Fitting a minibinder to a DUF302 domain-containing protein

This site on a DUF302 domain-containing protein mixes greasy loops with exposed backbone groups and positively charged side chains. A binder must cover nonpolar surface while compensating any polar group it strips of water. Our candidate is a helical minibinder of 67 residues. All structures and binding outcomes here are computed predictions, not laboratory measurements.

Target sequence: MKYKLSEKILFDSVIFDPVNKTFEILDGSIGVYRYEDIKRFAILNENARYRGKQAPFTALLPGSGLPAGIFSYPYMYVGIKVVLKDETILGIYVSKEKTMLNTDQYLHDRKIANEIGQIFQSILNDQATLKDPSC

Starting binder: SEKALAIKIGKEILDEVKKNPNLSFQEAYSYAKKTAEKITKDKKLVFMILQAFNQFYDQYKEWKQNQ

Here is the predicted structure of the unmutated complex.
Amino acid sequence: MKYKLSEKILFDSVIFDPVNKTFEILDGSIGVYRYEDIKRFAILNENARYRGKQAPFTALLPGSGLPAGIFSYPYMYVGIKVVLKDETILGIYVSKEKTMLNTDQYLHDRKIANEIGQIFQSILNDQATLKDPSC
Amino acid sequence: SEKALAIKIGKEILDEVKKNPNLSFQEAYSYAKKTAEKITKDKKLVFMILQAFNQFYDQYKEWKQNQ
Repeated sequence: MKYKLSEKILFDSVIFDPVNKTFEILDGSIGVYRYEDIKRFAILNENARYRGKQAPFTALLPGSGLPAGIFSYPYMYVGIKVVLKDETILGIYVSKEKTMLNTDQYLHDRKIANEIGQIFQSILNDQATLKDPSC
Repeated sequence: SEKALAIKIGKEILDEVKKNPNLSFQEAYSYAKKTAEKITKDKKLVFMILQAFNQFYDQYKEWKQNQ
């Protein structure tokens, strides 16, 4: 048997497979992606008015000021932006429904996003060790 | 304007949060909410401050991770 039953790490919107070194996005940029292709990630909120109208989390690029219209619509999706080495941007929606600041749902979604982010960080840390074997 | 004030205060709160880099998101957010509520009784302004703070926090965390 090549895989153990409990080796995958399951969330509602993303599945990590540490044996095959892939992750599968189930909500957002649906697909199967390789650990080795990850350049960076971020936990972000996307204004809910953008969902379904453009690629996930593309409105929140690094180094910009605040996104336009931040104050005009109070609902958002909590999620993960993943940037691949070829600069492809992937989105993982953690929030199943649009949410507002100051709600238990928002804080719960942030907690789940932090858990997912810790796994992405561990993946990046492992890859950095392989690239710099000067240990 | 009210938007400009919310942005200014949200950034100032982030600057205080950065002084203690061991804070969790929930601790930082609780601090921001408490601080905004001490600054104003206007619930709309409190919410706008938190919107700005949340965006600055996420940008800061993304920036810090890429260091």

Each mutant is compared with the parent, the best design so far. Mutations are always in the binder, and the residues they contact belong to the target.

Problem. Binder Lys3 rests on target Phe71. Gln51 hydrogen-bonds to the Ile70 backbone and touches Phe71 and Leu101, while Asp58 touches Leu44, bonds to Asn45 and pairs with Arg110. How would Lys3→Val, Gln51→Met and Asp58→Gln change engagement with the target?

Solution. They weaken predicted engagement, and the parent stays. No reliable pose emerges, but methionine cannot replace the amide's hydrogen bond, nor glutamine the charge, so either loss may matter.

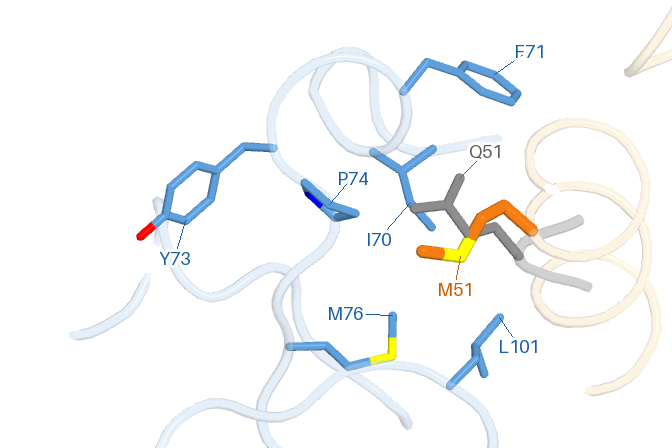
Gln51→Met near target Ile70, Phe71 and Leu101, with the old side chain gray, the new one orange and target residues blue. Throughout, dashed lines are the polar contacts of just the one model drawn; the text goes by what most predictions agree on, which may be fewer bonds.

Problem. Would Phe25→Gln, Tyr29→Ala and Glu62→Asp make the binder better? In helix 2, Phe25 meets target Tyr106 and Arg110, while Tyr29 contacts Leu101, Tyr106 and Leu107 and hydrogen-bonds to Asn102. In helix 3, Glu62 touches Ala42 and Pro62 and forms a salt bridge with Lys81.

Solution. Probably not; it looks far worse in prediction, with no dependable placement. Removing two rings likely sacrifices considerable packing.

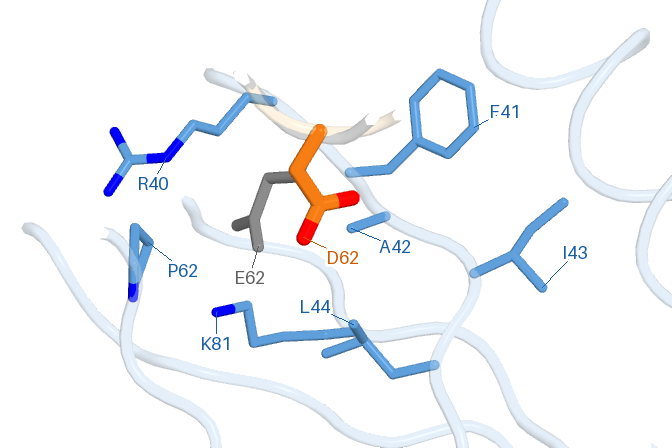
Glu62→Asp, laid onto the parent's pose, near target Ala42, Pro62 and Lys81.

Problem. Describe the change in predicted affinity resulting from Tyr29→Met, Leu50→Tyr and Gln51→Trp. Tyr29 and Gln51 hydrogen-bond to target Asn102 and Ile70 respectively, and Leu50 grazes Leu101 and Asn102.

Solution. Predicted affinity falls sharply, and the binding geometry is uncertain. Two bulkier side chains may crowd the target's loops just as hydrogen bonds are lost.

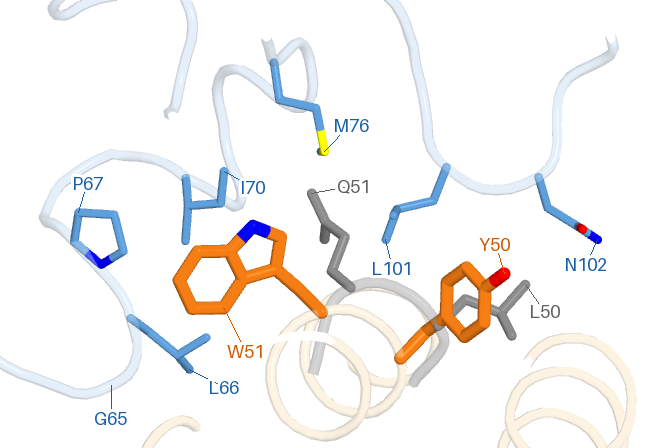
Gln51→Trp and Leu50→Tyr near target Ile70, Leu101 and Asn102.

Problem. How would Tyr29→Leu, Phe47→Leu and Gln59→His change engagement? Both rings touch target Leu101, Phe47 also covers Pro74 and Met100, and Gln59 hydrogen-bonds to the Gly65 backbone.

Solution. They weaken modelled engagement, leaving no trustworthy pose. Leucine is still greasy but may substitute poorly for a broad, flat ring.

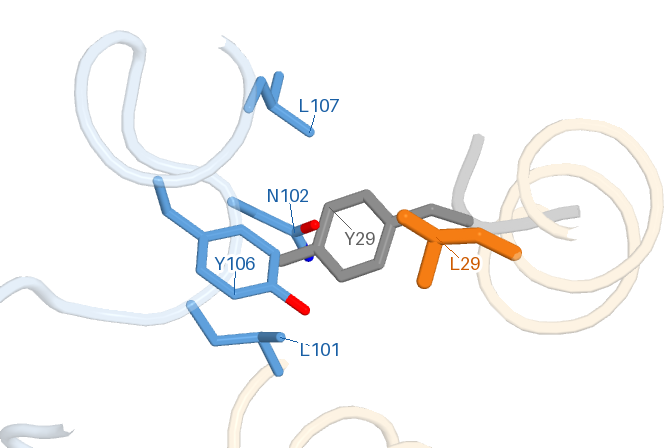
Tyr29→Leu beside target Leu101, Asn102, Tyr106 and Leu107.

Problem. Would Phe25→Tyr and Ala52→Val make the binder better? Phe25 lies against target Tyr106 and Arg110, and Ala52, in helix 3, against Phe71.

Solution. Probably, yes; the prediction improves, and this mutant becomes the parent. Tyr25 keeps its packing and adds a hydrogen bond to target Tyr106, while Val52 reaches Leu66 as well as Phe71. Together these gains seem to outweigh binder Tyr29 losing target Leu101 and binder Asp58 losing target Asn45.

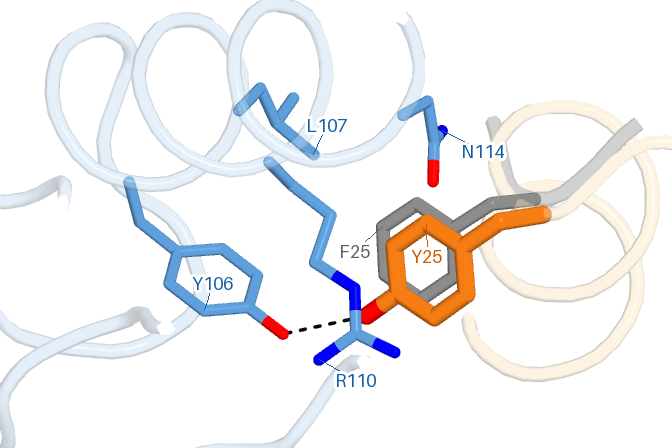
Phe25→Tyr beside target Tyr106 and Arg110.

Problem. Ala6, in binder helix 1, touches target Phe71, and Asn54, in helix 3, hydrogen-bonds to Tyr106. Describe the change in predicted affinity from Ala6→Leu and Asn54→Gln.

Solution. Predicted affinity falls steeply, and the new contacts cannot be assigned. Both side chains grow, so space may be limited at either position.

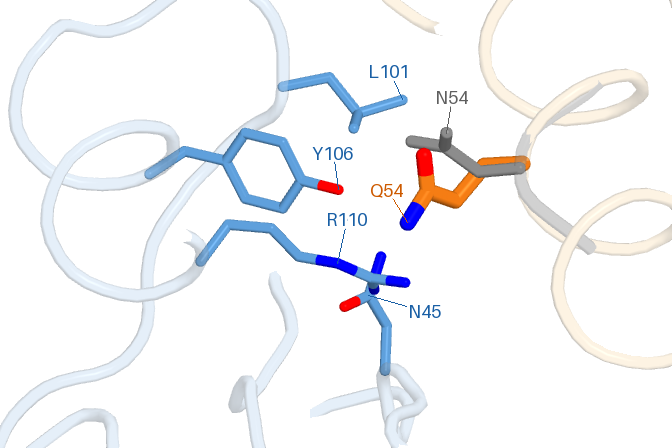
Asn54→Gln, laid onto the parent's pose, near target Leu101 and Tyr106.

Problem. Binder Lys44, in helix 3, makes no consistent target contact. How would Lys44→Met change engagement?

Solution. It greatly weakens predicted engagement, and no convincing complex forms. The contacts do not explain this result.

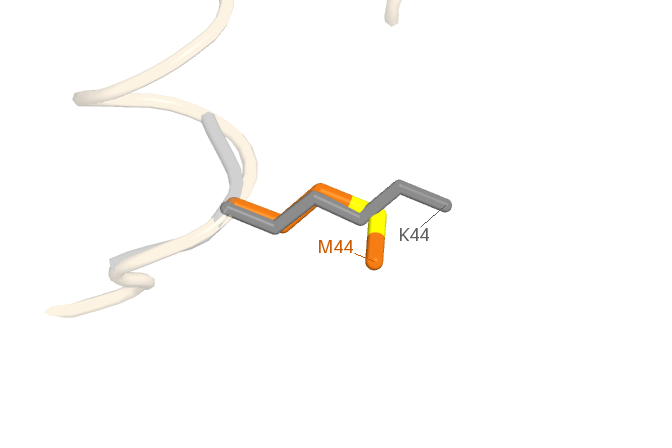
Lys44→Met, laid onto the parent's pose, with no target residue close enough to draw.

Problem. Binder Met48 leans on target Phe71. Would Met48→Leu make the binder better?

Solution. Probably not; predicted binding looks worse, and the pose is unsettled. Both residues are hydrophobic, so shape probably matters: flexible, unbranched methionine may follow the ring more closely.

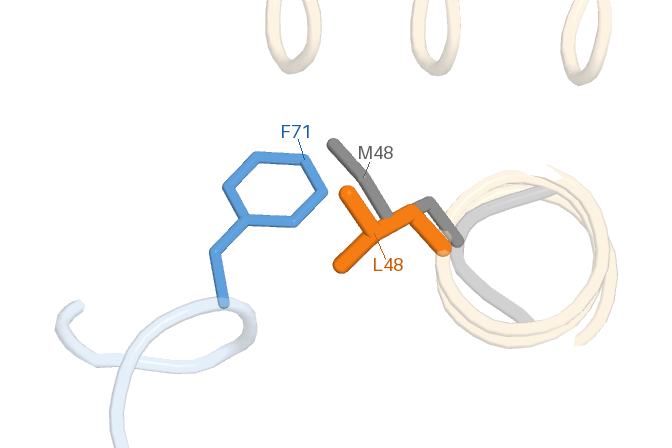
Met48→Leu beside target Phe71.

Problem. Describe the change in predicted affinity from Lys33→Asn, Val52→Ile and Tyr57→Leu. Lys33 contacts target Asn102, Val52 sits against Leu66 and Phe71, and Tyr57 brushes Arg110.

Solution. Predicted affinity falls a long way, without a reliable pose. Isoleucine may overfill a space that suits valine, though either accompanying mutation could be responsible.

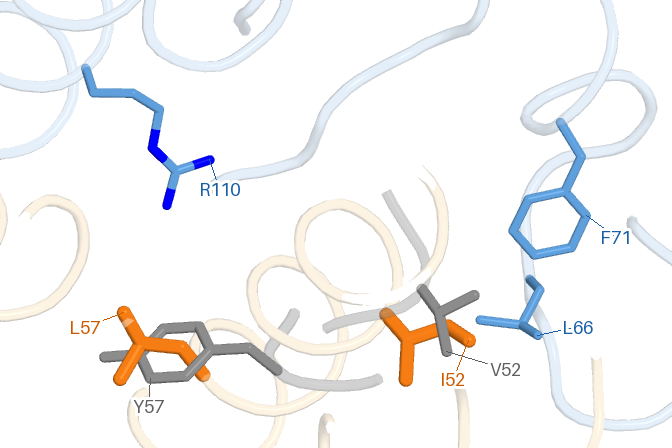
Val52→Ile and Tyr57→Leu near target Leu66, Phe71 and Arg110.

Problem. How would Phe47→His and Gln59→Leu change engagement? Phe47 covers target Pro74, Met100 and Leu101, and in this parent Gln59 hydrogen-bonds to the backbone of Ser64 and Gly65.

Solution. They weaken computed engagement. His47 only skims target Pro74 and Leu101, Leu59 rests on Gly65 without hydrogen bonding, and binder Val52 loses target Leu66. The likely cost is a double mismatch, with a polar ring facing grease and a hydrocarbon facing polar backbone.

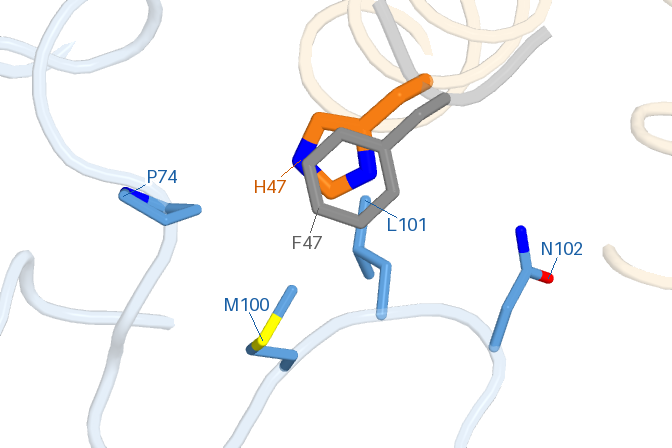
Phe47→His near target Pro74, Met100 and Leu101.

Problem. Would Gln51→Glu and Asp58→Ala make the binder better? Gln51 bonds to the target's Ile70 backbone and touches Leu101, while Asp58 touches Leu44 and pairs with Arg110.

Solution. Probably not; the prediction is far worse and offers no clear pose. Alanine cannot form a salt bridge, and charged glutamate cannot donate a hydrogen bond as glutamine can. Either could explain the loss.

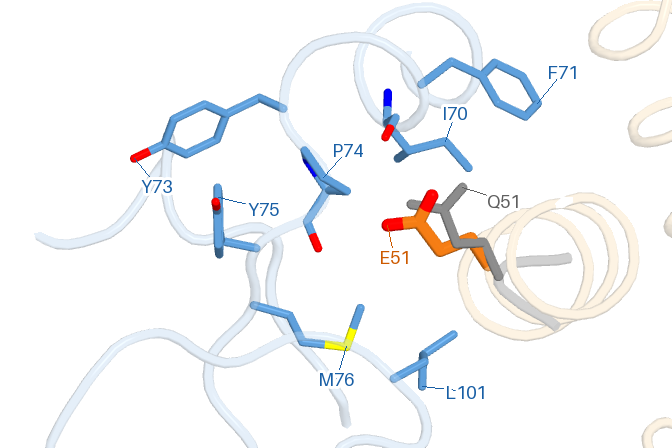
Gln51→Glu near target Ile70, Phe71 and Leu101.

Problem. Describe the change in predicted affinity from Met48→Arg, Val52→Thr and Gln59→Glu. Met48 and Val52 share target Phe71, and Gln59 bonds to the backbone of Ser64 and Gly65.

Solution. Predicted affinity drops heavily, and placement is uncertain. Charged and polar groups are costly to pull out of water, and the target's Phe71 probably offers too little in return.

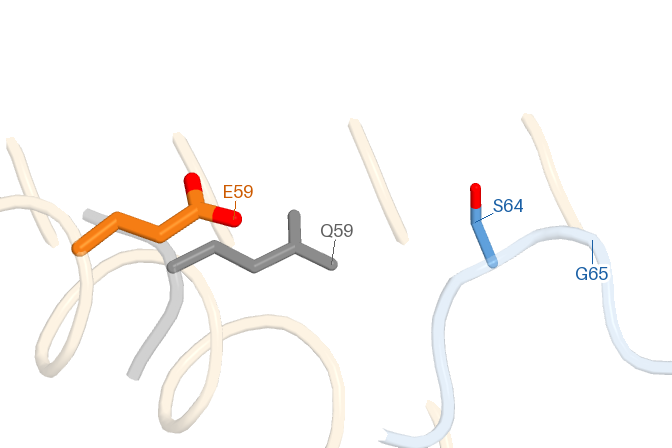
Gln59→Glu beside target Ser64 and Gly65.

Problem. Gln26, in binder helix 2, lightly touches target Leu107 and Lys111. How would Gln26→Leu change engagement?

Solution. It strengthens predicted engagement and is carried forward. Leu26 merely grazes target Leu107, so contacts explain little. Leucine may favor the helix or suit its nonpolar neighbor.

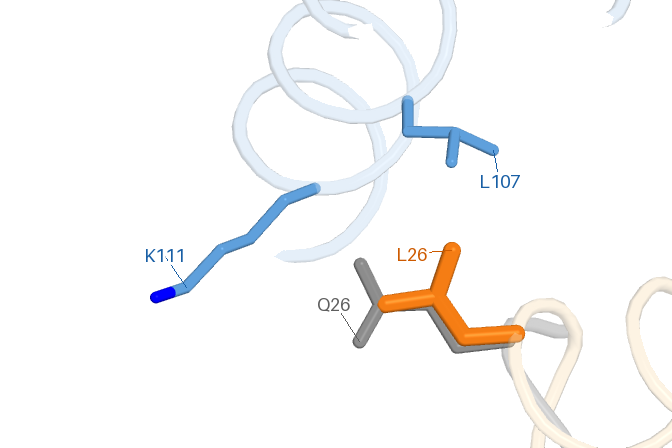
Gln26→Leu near target Leu107 and Lys111.

Problem. Would Phe47→Glu, Leu50→Phe and Asn54→Leu make the binder better? Phe47 covers target Pro74, Met100 and Leu101, Leu50 skims Leu101 and Asn102, and Asn54 bonds to Tyr106.

Solution. Probably not; modelled binding looks worse. Binder Glu47 and Lys33 gain hydrogen bonds to target Asn102, and Phe50 and Leu54 settle against target Leu101. However, position 47 gives up its packing, and binder Ala6 and Tyr25 lose packing on target Phe71 and Tyr106. Binder Gln51 also loses its backbone bond. The new contacts apparently cannot repay these losses.

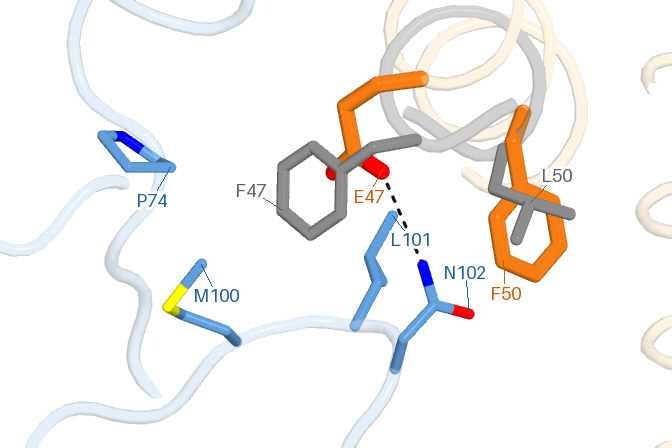
Phe47→Glu and Leu50→Phe near target Pro74, Met100, Leu101 and Asn102.

Problem. Describe the change in predicted affinity from Leu26→Arg and Glu62→Asp. Leu26 grazes target Leu107, while Glu62 touches Ala42 and pairs with Lys81.

Solution. Predicted affinity falls sharply, with no dependable pose. Aspartate may be too short to pair well with target Lys81, and arginine may be repelled by target Lys111.

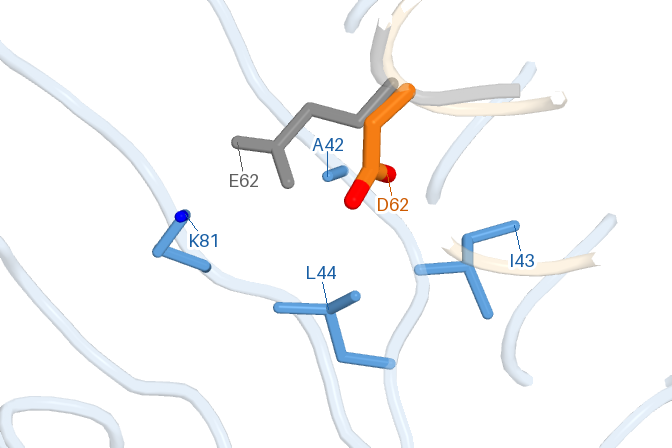
Glu62→Asp, laid onto the parent's pose, near target Ala42 and Lys81.

Problem. How would Tyr29→Phe, Gln65→Met and Asn66→Glu change engagement? Tyr29 bonds to target Asn102 and contacts Tyr106 and Leu107. At the end of helix 3, Gln65 touches Phe41 and bonds to Gln121, while Asn66 brushes Arg40.

Solution. They strengthen predicted engagement, giving a new parent. Phe29 fits against target Leu101, Asn102 and Leu107, Met65 lies on Arg40 and Phe41, and Glu66 forms a salt bridge with Arg40. Binder Asn54 gains target Leu101, while binder Ala6 loses Phe71. No mutation earns sole credit, but position 29 seems to need its ring more than its hydroxyl.

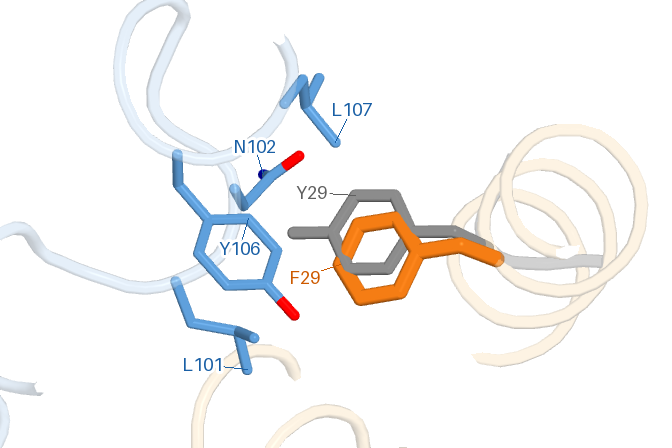
Tyr29→Phe beside target Leu101, Asn102, Tyr106 and Leu107.

Problem. Would Asn54→Thr, Phe56→Leu and Lys64→Leu make the binder better? Asn54 touches target Leu101 and bonds to Tyr106, Phe56 rests on Leu66, and Lys64 has no lasting contact.

Solution. Probably, yes; the prediction is far better, and all three are kept. Thr54 only skims the target, Leu56 retains target Leu66, and Leu64 finds no steady partner. Elsewhere, binder Ala6 and Ile7 gain contact with target Phe71, and binder Leu26 with target Lys111. Smaller side chains may let the helices seat more closely, though the mutated residues' own contacts do not explain so large a gain.

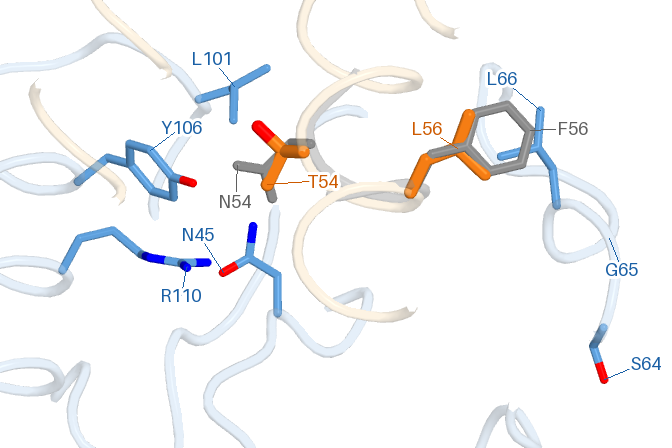
Asn54→Thr and Phe56→Leu near target Leu66, Leu101 and Tyr106.

Problem. Describe the change in predicted affinity from Phe29→Val, Leu56→Gln and Glu62→Met. Phe29 contacts target Leu101, Asn102 and Leu107, Leu56 meets Leu66, and Glu62 touches Ala42 and Pro62 while pairing with Lys81.

Solution. Predicted affinity falls steeply, and no reliable complex emerges. Losing a ring, a hydrophobic contact and a salt bridge together probably removes too much support.

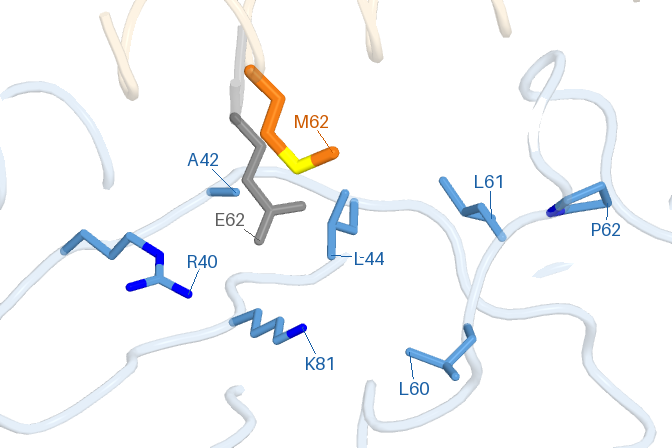
Glu62→Met near target Ala42, Pro62 and Lys81.

The best design, predicted to bind far better than the start, carries Phe25→Tyr, Gln26→Leu, Tyr29→Phe, Ala52→Val, Asn54→Thr, Phe56→Leu, Lys64→Leu, Gln65→Met and Asn66→Glu.

Final binder: SEKALAIKIGKEILDEVKKNPNLSYLEAFSYAKKTAEKITKDKKLVFMILQVFTQLYDQYKEWLMEQ

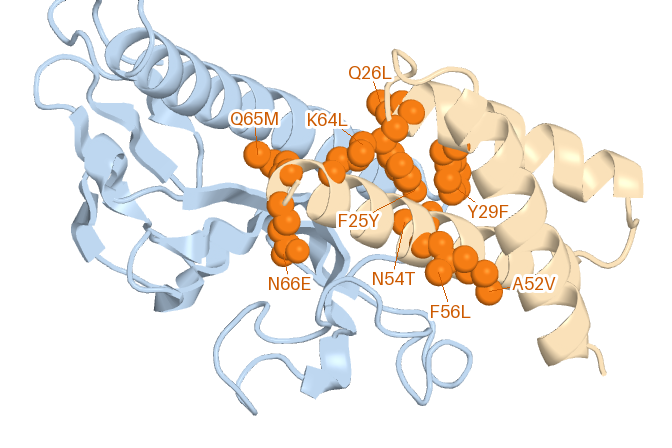
The final complex, with the target pale blue, the binder pale orange and side chains that differ from the start as orange spheres.

Because most mutations come in groups, the target's preferences at single positions are largely inferred. The predictions favor nonpolar cover for target Leu66 and Phe71, supplied by binder Ala6, Ile7, Met48, Val52 and Leu56. They favor aromatic rings at binder positions 29 and 47 around target Leu101, and at 25 against target Tyr106 and Arg110. Leucine suits binder position 26, a compact residue suits 54, and methionine at 65 covers target Phe41.

Among polar contacts, the predictions favor neutral amides at binder positions 51 and 59 for the target's loop backbone, with binder Asp58, Glu62 and Glu66 facing target Arg110, Lys81 and Arg40 respectively. They disfavor removing the three rings, enlarging Ala6 or Val52, putting polar groups against the greasy loops, neutralizing Asp58, and shortening or neutralizing Glu62. They also favor retaining binder Met48 and Lys44, where even a conservative swap or a change away from the contacts can lower predicted affinity.